# Tuning a minibinder against 5-formyltetrahydrofolate cyclo-ligase

The target, from Thalassospira xiamenensis: MADNEHQFASPPCFMHEIDPAYFGTVHVQTQQEIDVARWRNAERERLIGLCKSLPRQHQREASRSICLSINLVIGEIQKGPVGFFWPIDGQVNLISLMEEMSLESLEVALPKKRPNQAEVCFYRWNIGDSLFVGEEGAPVYCEGDQVFPQIVLVPITAFDNDRFFLEGKEKVYNKYLRNIDQKPYVIGVGYNFQNIKTIYPQYDDIQLDLVVTESGPVAWE

The starting binder, 66 residues long: SLTNPEKLDRLDAVARQVPPGPFADFPARTVRFLRGEAAAATTPEQARNVDRQIRDAFELLDLQSR

The predicted pose of the binder on its target:
Amino acid sequence: MADNEHQFASPPCFMHEIDPAYFGTVHVQTQQEIDVARWRNAERERLIGLCKSLPRQHQREASRSICLSINLVIGEIQKGPVGFFWPIDGQVNLISLMEEMSLESLEVALPKKRPNQAEVCFYRWNIGDSLFVGEEGAPVYCEGDQVFPQIVLVPITAFDNDRFFLEGKEKVYNKYLRNIDQKPYVIGVGYNFQNIKTIYPQYDDIQLDLVVTESGPVAWE
Amino acid sequence: SLTNPEKLDRLDAVARQVPPGPFADFPARTVRFLRGEAAAATTPEQARNVDRQIRDAFELLDLQSR
Repeated sequence: MADNEHQFASPPCFMHEIDPAYFGTVHVQTQQEIDVARWRNAERERLIGLCKSLPRQHQREASRSICLSINLVIGEIQKGPVGFFWPIDGQVNLISLMEEMSLESLEVALPKKRPNQAEVCFYRWNIGDSLFVGEEGAPVYCEGDQVFPQIVLVPITAFDNDRFFLEGKEKVYNKYLRNIDQKPYVIGVGYNFQNIKTIYPQYDDIQLDLVVTESGPVAWE
Repeated sequence: SLTNPEKLDRLDAVARQVPPGPFADFPARTVRFLRGEAAAATTPEQARNVDRQIRDAFELLDLQSR
């Protein structure tokens, strides 16, 4: 209804006469949403480019530092199943941590989107189980039991100072987190340069519980 | 060979040298956490787990110092 006011009609008449104050209210809301979405797309592309341009040595050292930090942080939070979302678009890779946790007999879970489901579900993974991974972290086929992670690790494209984040356009993390009854502890994972001032949070954005970078957890209190 | 408390004293010394910043509190927090884990360890397996965590913390601080 509100977004179809266009019709405040064509240039010849409606837009000019109907109500500057009324237009201001409607247009400000609609234009703000359009501007934010456009800005987010540009930032996403810029940051993906930076991720993909990182030297391999930097990627390996950052990934190792992040994995070490998460292993220590999880020890403080509480033990339980840990869900690992797959990285895309040059995001931080946590596969070595996933393997280390399984070897230490910690519960690890991987996401799978089945053909007829809107959202991913998590399935237990153990070292030695089959794992199908495409070049960019394609969906994994897991044969374990379904589990509900108490902690989820989400590789992100950007995060801001209030722990809001940008993910891929499919909004896989947002859809999962908004639809689960018992919300897990959500840890965002990224590089320092992915910290931006603000993503201009919208009403349906979800806040991370913690962000971990190669410098460790950011503002963990 | 050092005990876990002795290793933690060395880790603490290294952690105190971490520059101020977004992670300045995490080194000190990590040392406090691991001292609690070392104090709670009553089995050899628990002590080996603490030792591994201390080694991981040393590696982490080395990577962050680069």

The site centres on a helical stretch of the target, where nonpolar L68 and L72 lie between charged R64 and E76, with P217 and W220 on a nearby loop. The binder meets it with helices 2 and 3. All structures and binding effects here come from computation, with no experiment behind them.

Each variant is made from, and compared with, the best design so far, called the baseline. Mutations always refer to the binder.

## Helix 3 and the target's L72 and R64

What follows from A to Q at position 57, where the alanine only grazes the target's L72?

Result: The variant ranks far worse and cannot be placed reliably on the target. Glutamine is probably too large or too polar for the space beside that leucine.

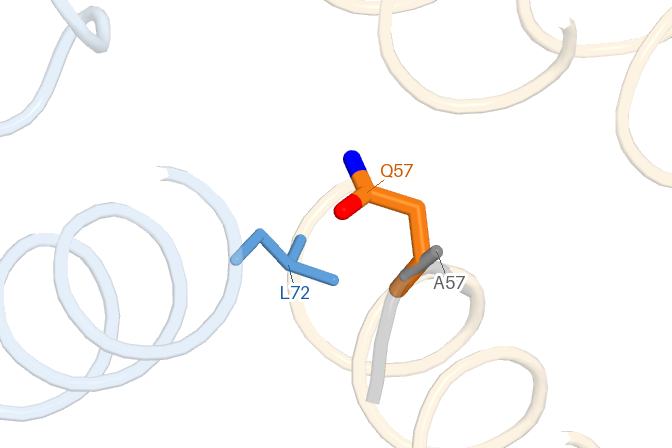
A to Q at position 57 on the baseline's pose near target L72, with the old side chain gray, the new one orange and target residues blue. These views use one predicted model apiece and draw its polar contacts as dashes; the text counts only contacts that most of the models share.

Binder E59 forms a salt bridge with the target's R64 and rests against L68. What does E to D at position 59 do?

Result: Computed binding goes down, and the pose becomes uncertain. Aspartate keeps the charge but is one carbon shorter, so it may not reach the arginine as well.

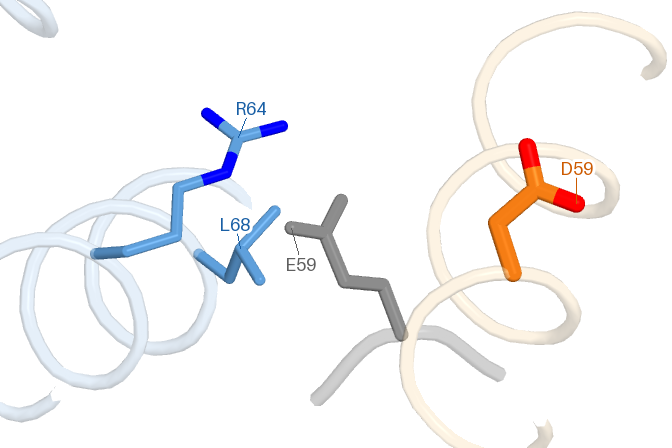
E to D at position 59, overlaid on the baseline's pose beside target R64 and L68.

## Helix 2 and the target's loop

Binder P22, in helix 2, brushes the target's A219. How does P to V at position 22 fare?

Result: It is predicted to diminish binding sharply, leaving no dependable pose. So faint a contact does not explain this; proline's rigid ring may help shape the binder's backbone.

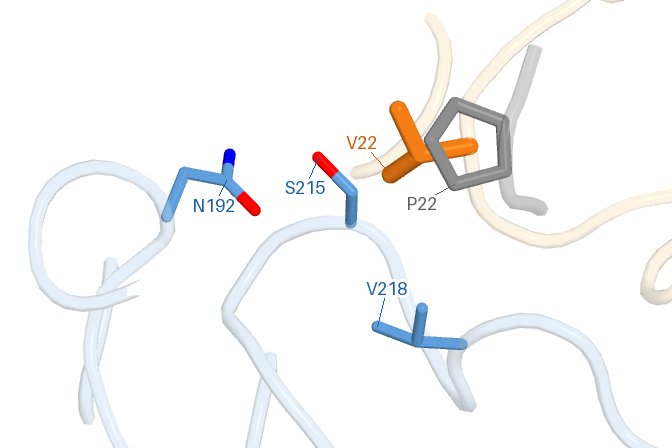
P to V at position 22, overlaid on the baseline's pose near target N192, S215 and V218.

Binder F26 nestles among the target's S69, L72, V73, P217 and W220. What if F to I at position 26 accompanies E to D at position 59, the partner of target R64?

Result: The variant ranks far worse, with no trustworthy placement. The drop exceeds that of D59 alone, suggesting that a smaller, branched side chain fills this pocket less well than a flat ring.

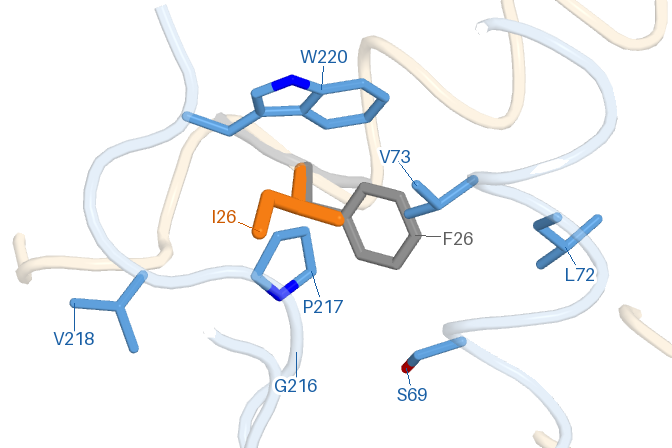
F to I at position 26, overlaid on the baseline's pose among target L72, V73, P217 and W220.

How about F to H at position 26, in that pocket, with T to V at position 30, where threonine lies against the target's L72?

Result: Computed binding falls steeply, and the model cannot settle on a pose. Histidine's smaller, polar ring may suit the largely nonpolar pocket poorly, though V30 could share the blame.

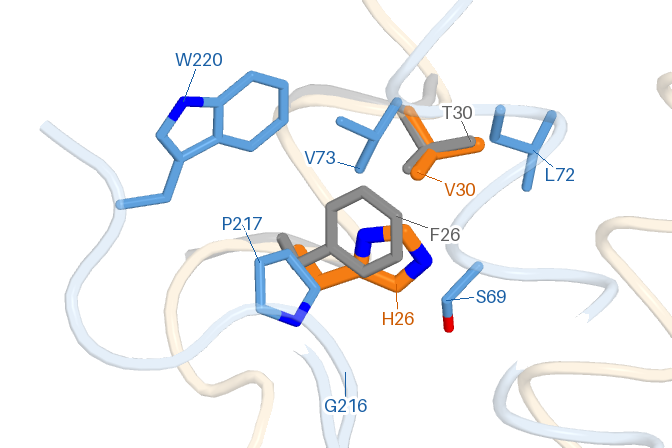
F to H at position 26 and T to V at position 30, overlaid on the baseline's pose near target L72, P217 and W220.

## Around the target's E76, L68 and R64

Binder F33 covers the target's G75 and E76, while N49 has no lasting contact. What comes of F to K at position 33 with N to R at position 49?

Result: The pair is predicted to boost binding and becomes the baseline. K33 lies against the target's E76 and hydrogen-bonds to the backbone of L72, while R49 gains no stable partner. Added positive charge may suit this acidic region, but neither mutation is tested alone.

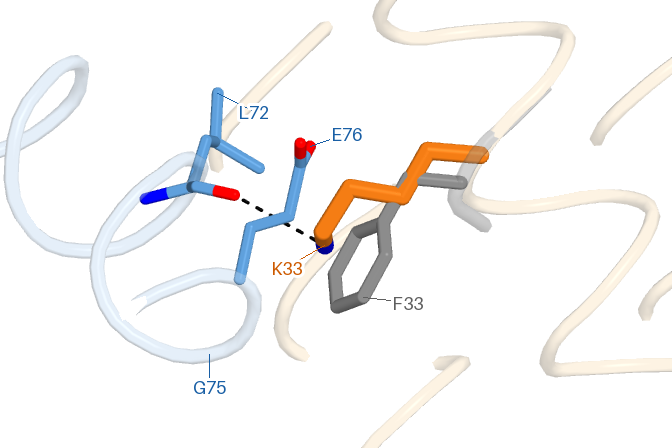
F to K at position 33, with target L72, G75 and E76.

What happens with A to G at position 24, K to F at position 33, D to N at position 56 and D to E at position 62? Binder K33 has the contacts just described, D56 rests on the target's L68, and A24 and D62 have no steady partners.

Result: The variant ranks better, and all four mutations carry forward. F33 again covers the target's G75 and E76, N56 stays on L68, and G24 and E62 remain free. Binder F26 gains contact with target L72, while binder L63 loses target E61. A neutral amide may sit more comfortably on leucine than a charge does, though credit cannot be divided.

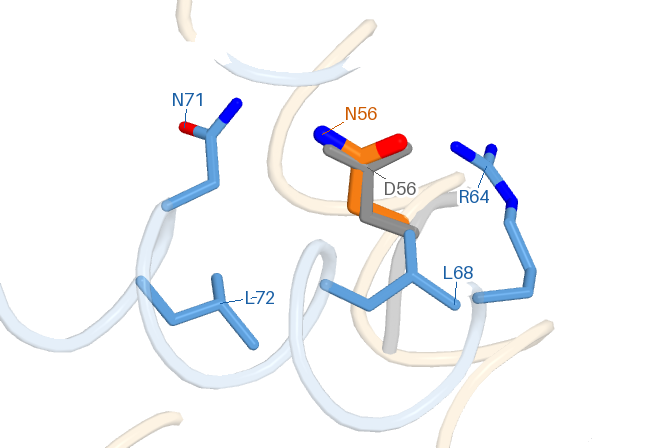
D to N at position 56, with target R64, L68, N71 and L72.

Binder E59 still pairs with the target's R64 and touches L68. What is the effect of E to K at position 59?

Result: Computed binding goes down sharply, and no reliable pose emerges. Lysine probably turns attraction to the arginine into repulsion. Taken with the aspartate variant, this suggests that both charge and reach matter.

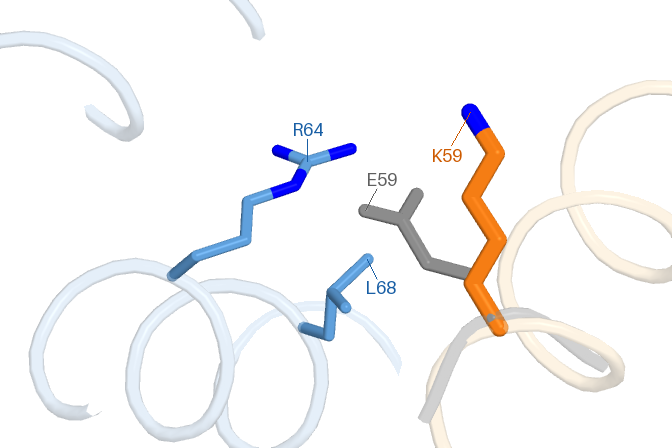
E to K at position 59, overlaid on the baseline's pose beside target R64 and L68.

## The binder's scaffold and the flanks of the site

Binder L8, in helix 1, has no lasting contact with the target. What does L to V at position 8 bring?

Result: The variant is predicted to bind more tightly and becomes the baseline. V8 also lacks a target partner, but binder A57 now packs against target L72. A small shift in the binder's helices could be responsible.

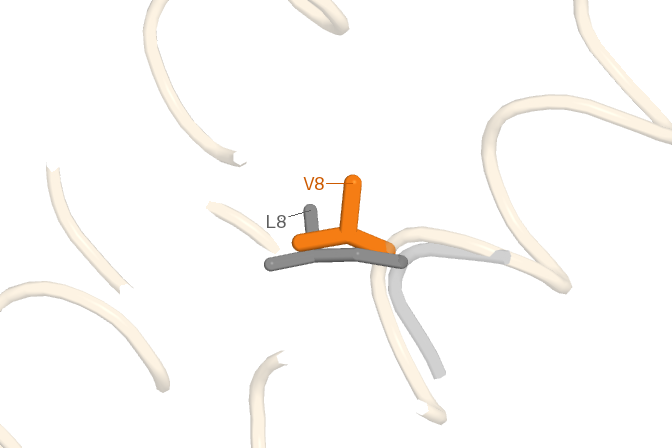
L to V at position 8, with no target residue close enough to draw.

Binder R52 forms a salt bridge with target E104, A57 rests on L72, E59 pairs with R64, and Q64 hydrogen-bonds to S65 and the backbone of E214. What follows from R to T at position 52, A to V at position 57, E to D at position 59 and Q to E at position 64?

Result: The variant ranks far worse and adopts a different pose. T52 and V57 merely skim the target's G128, and D59 has no steady partner. Binder E64 hydrogen-bonds to target S96 but sits near the like charge of E99. Disturbing several anchors at once probably unseats helix 3.

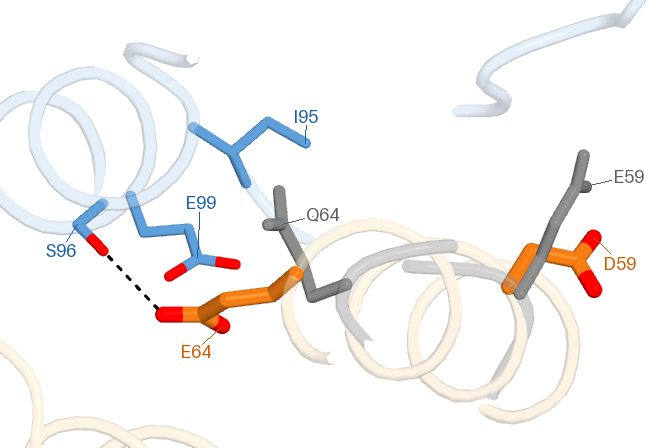
Q to E at position 64 and E to D at position 59, with the old binder laid onto the new pose near target I95, S96 and E99.

Binder R29 forms a salt bridge with the target's E76, packs against W220 and hydrogen-bonds to its backbone, while binder E37 hydrogen-bonds to target Q78. How do R to V at position 29 and E to Y at position 37 fare?

Result: They are predicted to diminish binding greatly, and the placement is uncertain. Valine lacks arginine's charge and reach, a plausible cause, although bulky Y37 may contribute.

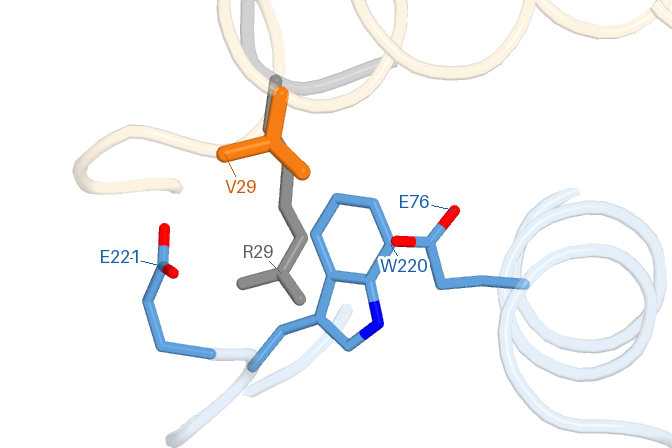
R to V at position 29, with target E76, W220 and E221.

## Along helix 2 and at the binder's N-terminus

Binder V31 makes no steady target contact. What about V to T at position 31?

Result: Computed binding is essentially unchanged, and the baseline stays. T31 has no partner either, though binder Q64 gains a hydrogen bond to the backbone of target S215. Similar side-chain shapes may explain the tolerance.

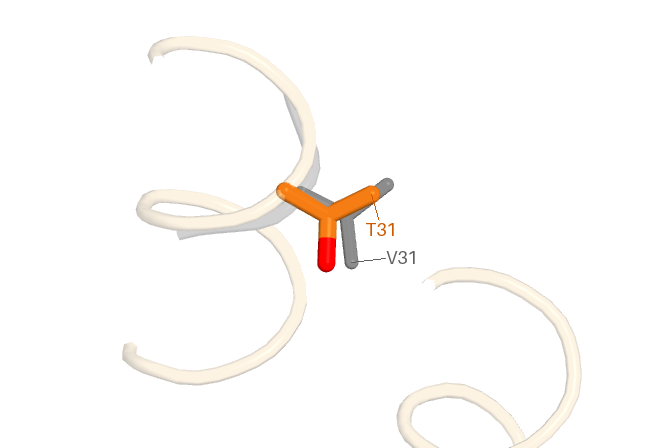
V to T at position 31, with no target residue close enough to draw.

Binder P27, next to F26, has no lasting target contact. What does P to M at position 27 do?

Result: Computed binding goes up, and M27 joins the baseline. It touches the target's L72 only lightly. That nonpolar contact may help, as may replacing proline with a residue that can donate a backbone hydrogen bond within the helix.

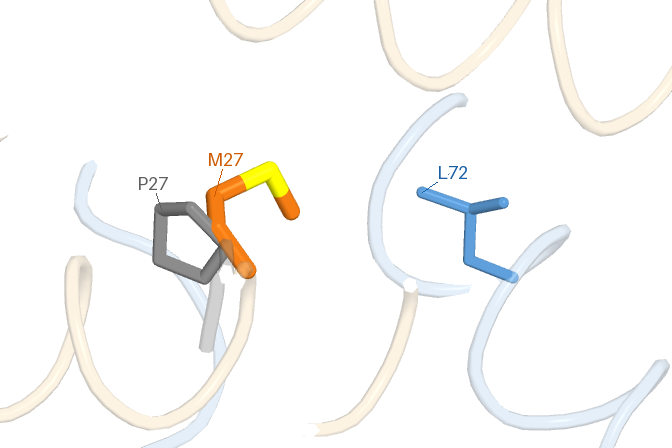
P to M at position 27, with target L72.

Binder F26 occupies its pocket, and R29 spans the target's E76 and W220. What comes of F to I at position 26 with R to K at position 29?

Result: The variant is predicted to bind far more weakly and has no dependable pose. Lysine preserves the charge but lacks arginine's flat tip. Still, I26 has accompanied a large drop before and could account for this one.

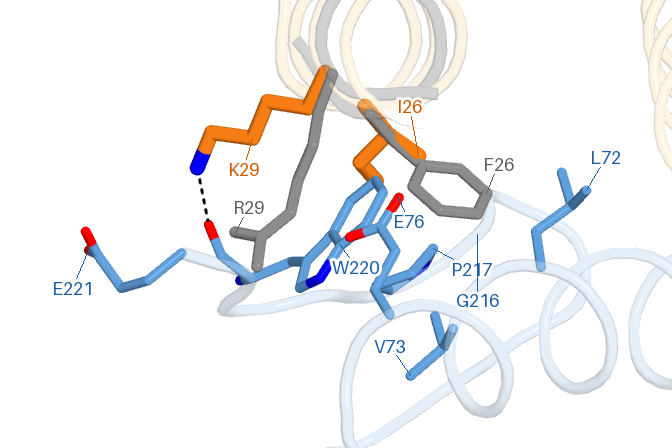
F to I at position 26 and R to K at position 29, with target L72, E76, P217 and W220.

Binder L2 sits in the N-terminal loop without a steady target contact. What follows from L to S at position 2?

Result: The variant ranks about level, so the baseline keeps L2. Serine finds no partner either, consistent with a position outside the interface.

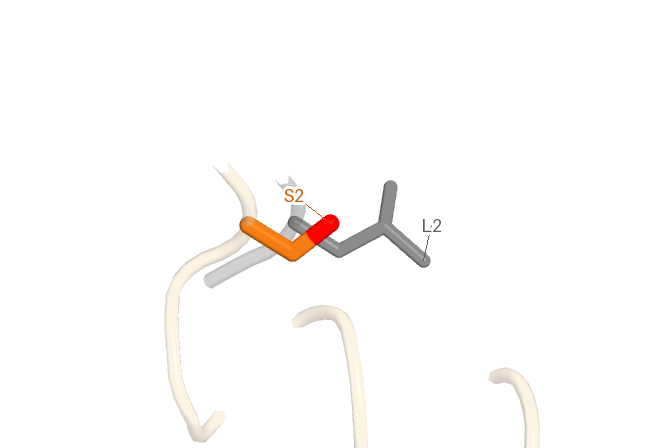
L to S at position 2, with no target residue close enough to draw.

With binder R29 on the target's E76 and W220, and E37 bonded to Q78, what happens on changing R to M at position 29 and E to H at position 37?

Result: The variant ranks worse and is set aside. M29 still packs on the target's W220, but the salt bridge is gone, and H37 only grazes G75. Binder Q53 gains a hydrogen bond to target N71, which apparently does not offset the two lost polar links.

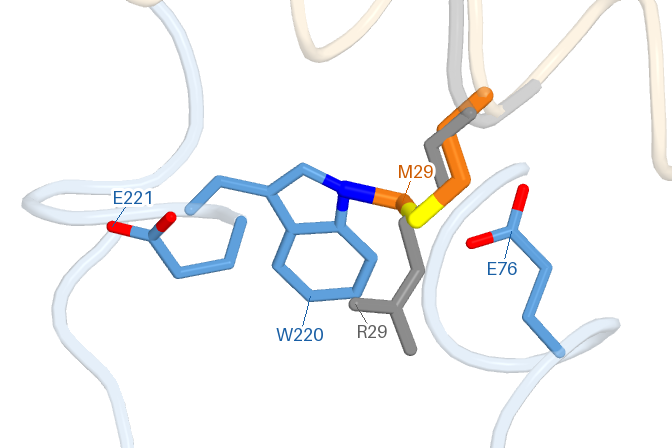
R to M at position 29, with target E76, W220 and E221.

## The whole interface

The best design: SLTNPEKVDRLDAVARQVPPGPFGDFMARTVRFLRGEAAAATTPEQARRVDRQIRNAFELLELQSR

It carries V8, G24, M27, R49, N56 and E62, ranks far better than the start, and has a confidently predicted interface.

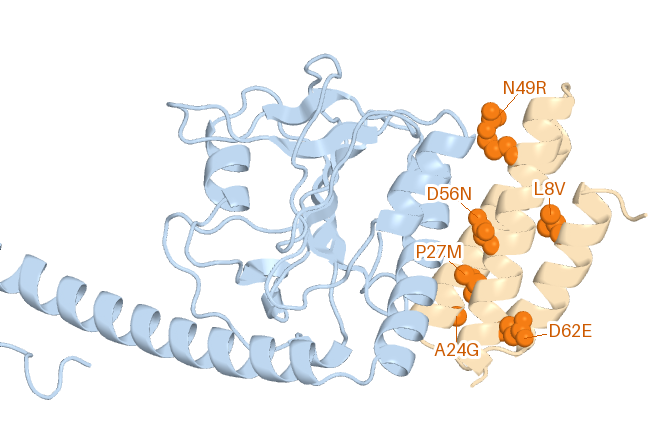
The final complex, with the target pale blue, the binder pale orange and side chains that differ from the start as orange spheres.

The predictions favor a nonpolar centre flanked by matched charges. Binder position 26 appears to need a large nonpolar ring among target L72, V73, P217 and W220. Small A57, together with T30, packs on target L72, while neutral N56 and nonpolar L60 cover L68. Position 33 accommodates phenylalanine or lysine.

Around that centre, the model prefers glutamate at position 59, facing target R64. It also favors keeping binder R29 for target E76 and W220, R52 for E104, E37 for Q78 and Q64 for the backbone of E214, although these were only changed in combinations.

The predictions argue against smaller or polar residues at position 26, a large polar one at 57, a shortened or reversed charge at 59, and valine in place of P22. Positions with little direct contact also deserve attention, since V8 and M27 each raise computed binding.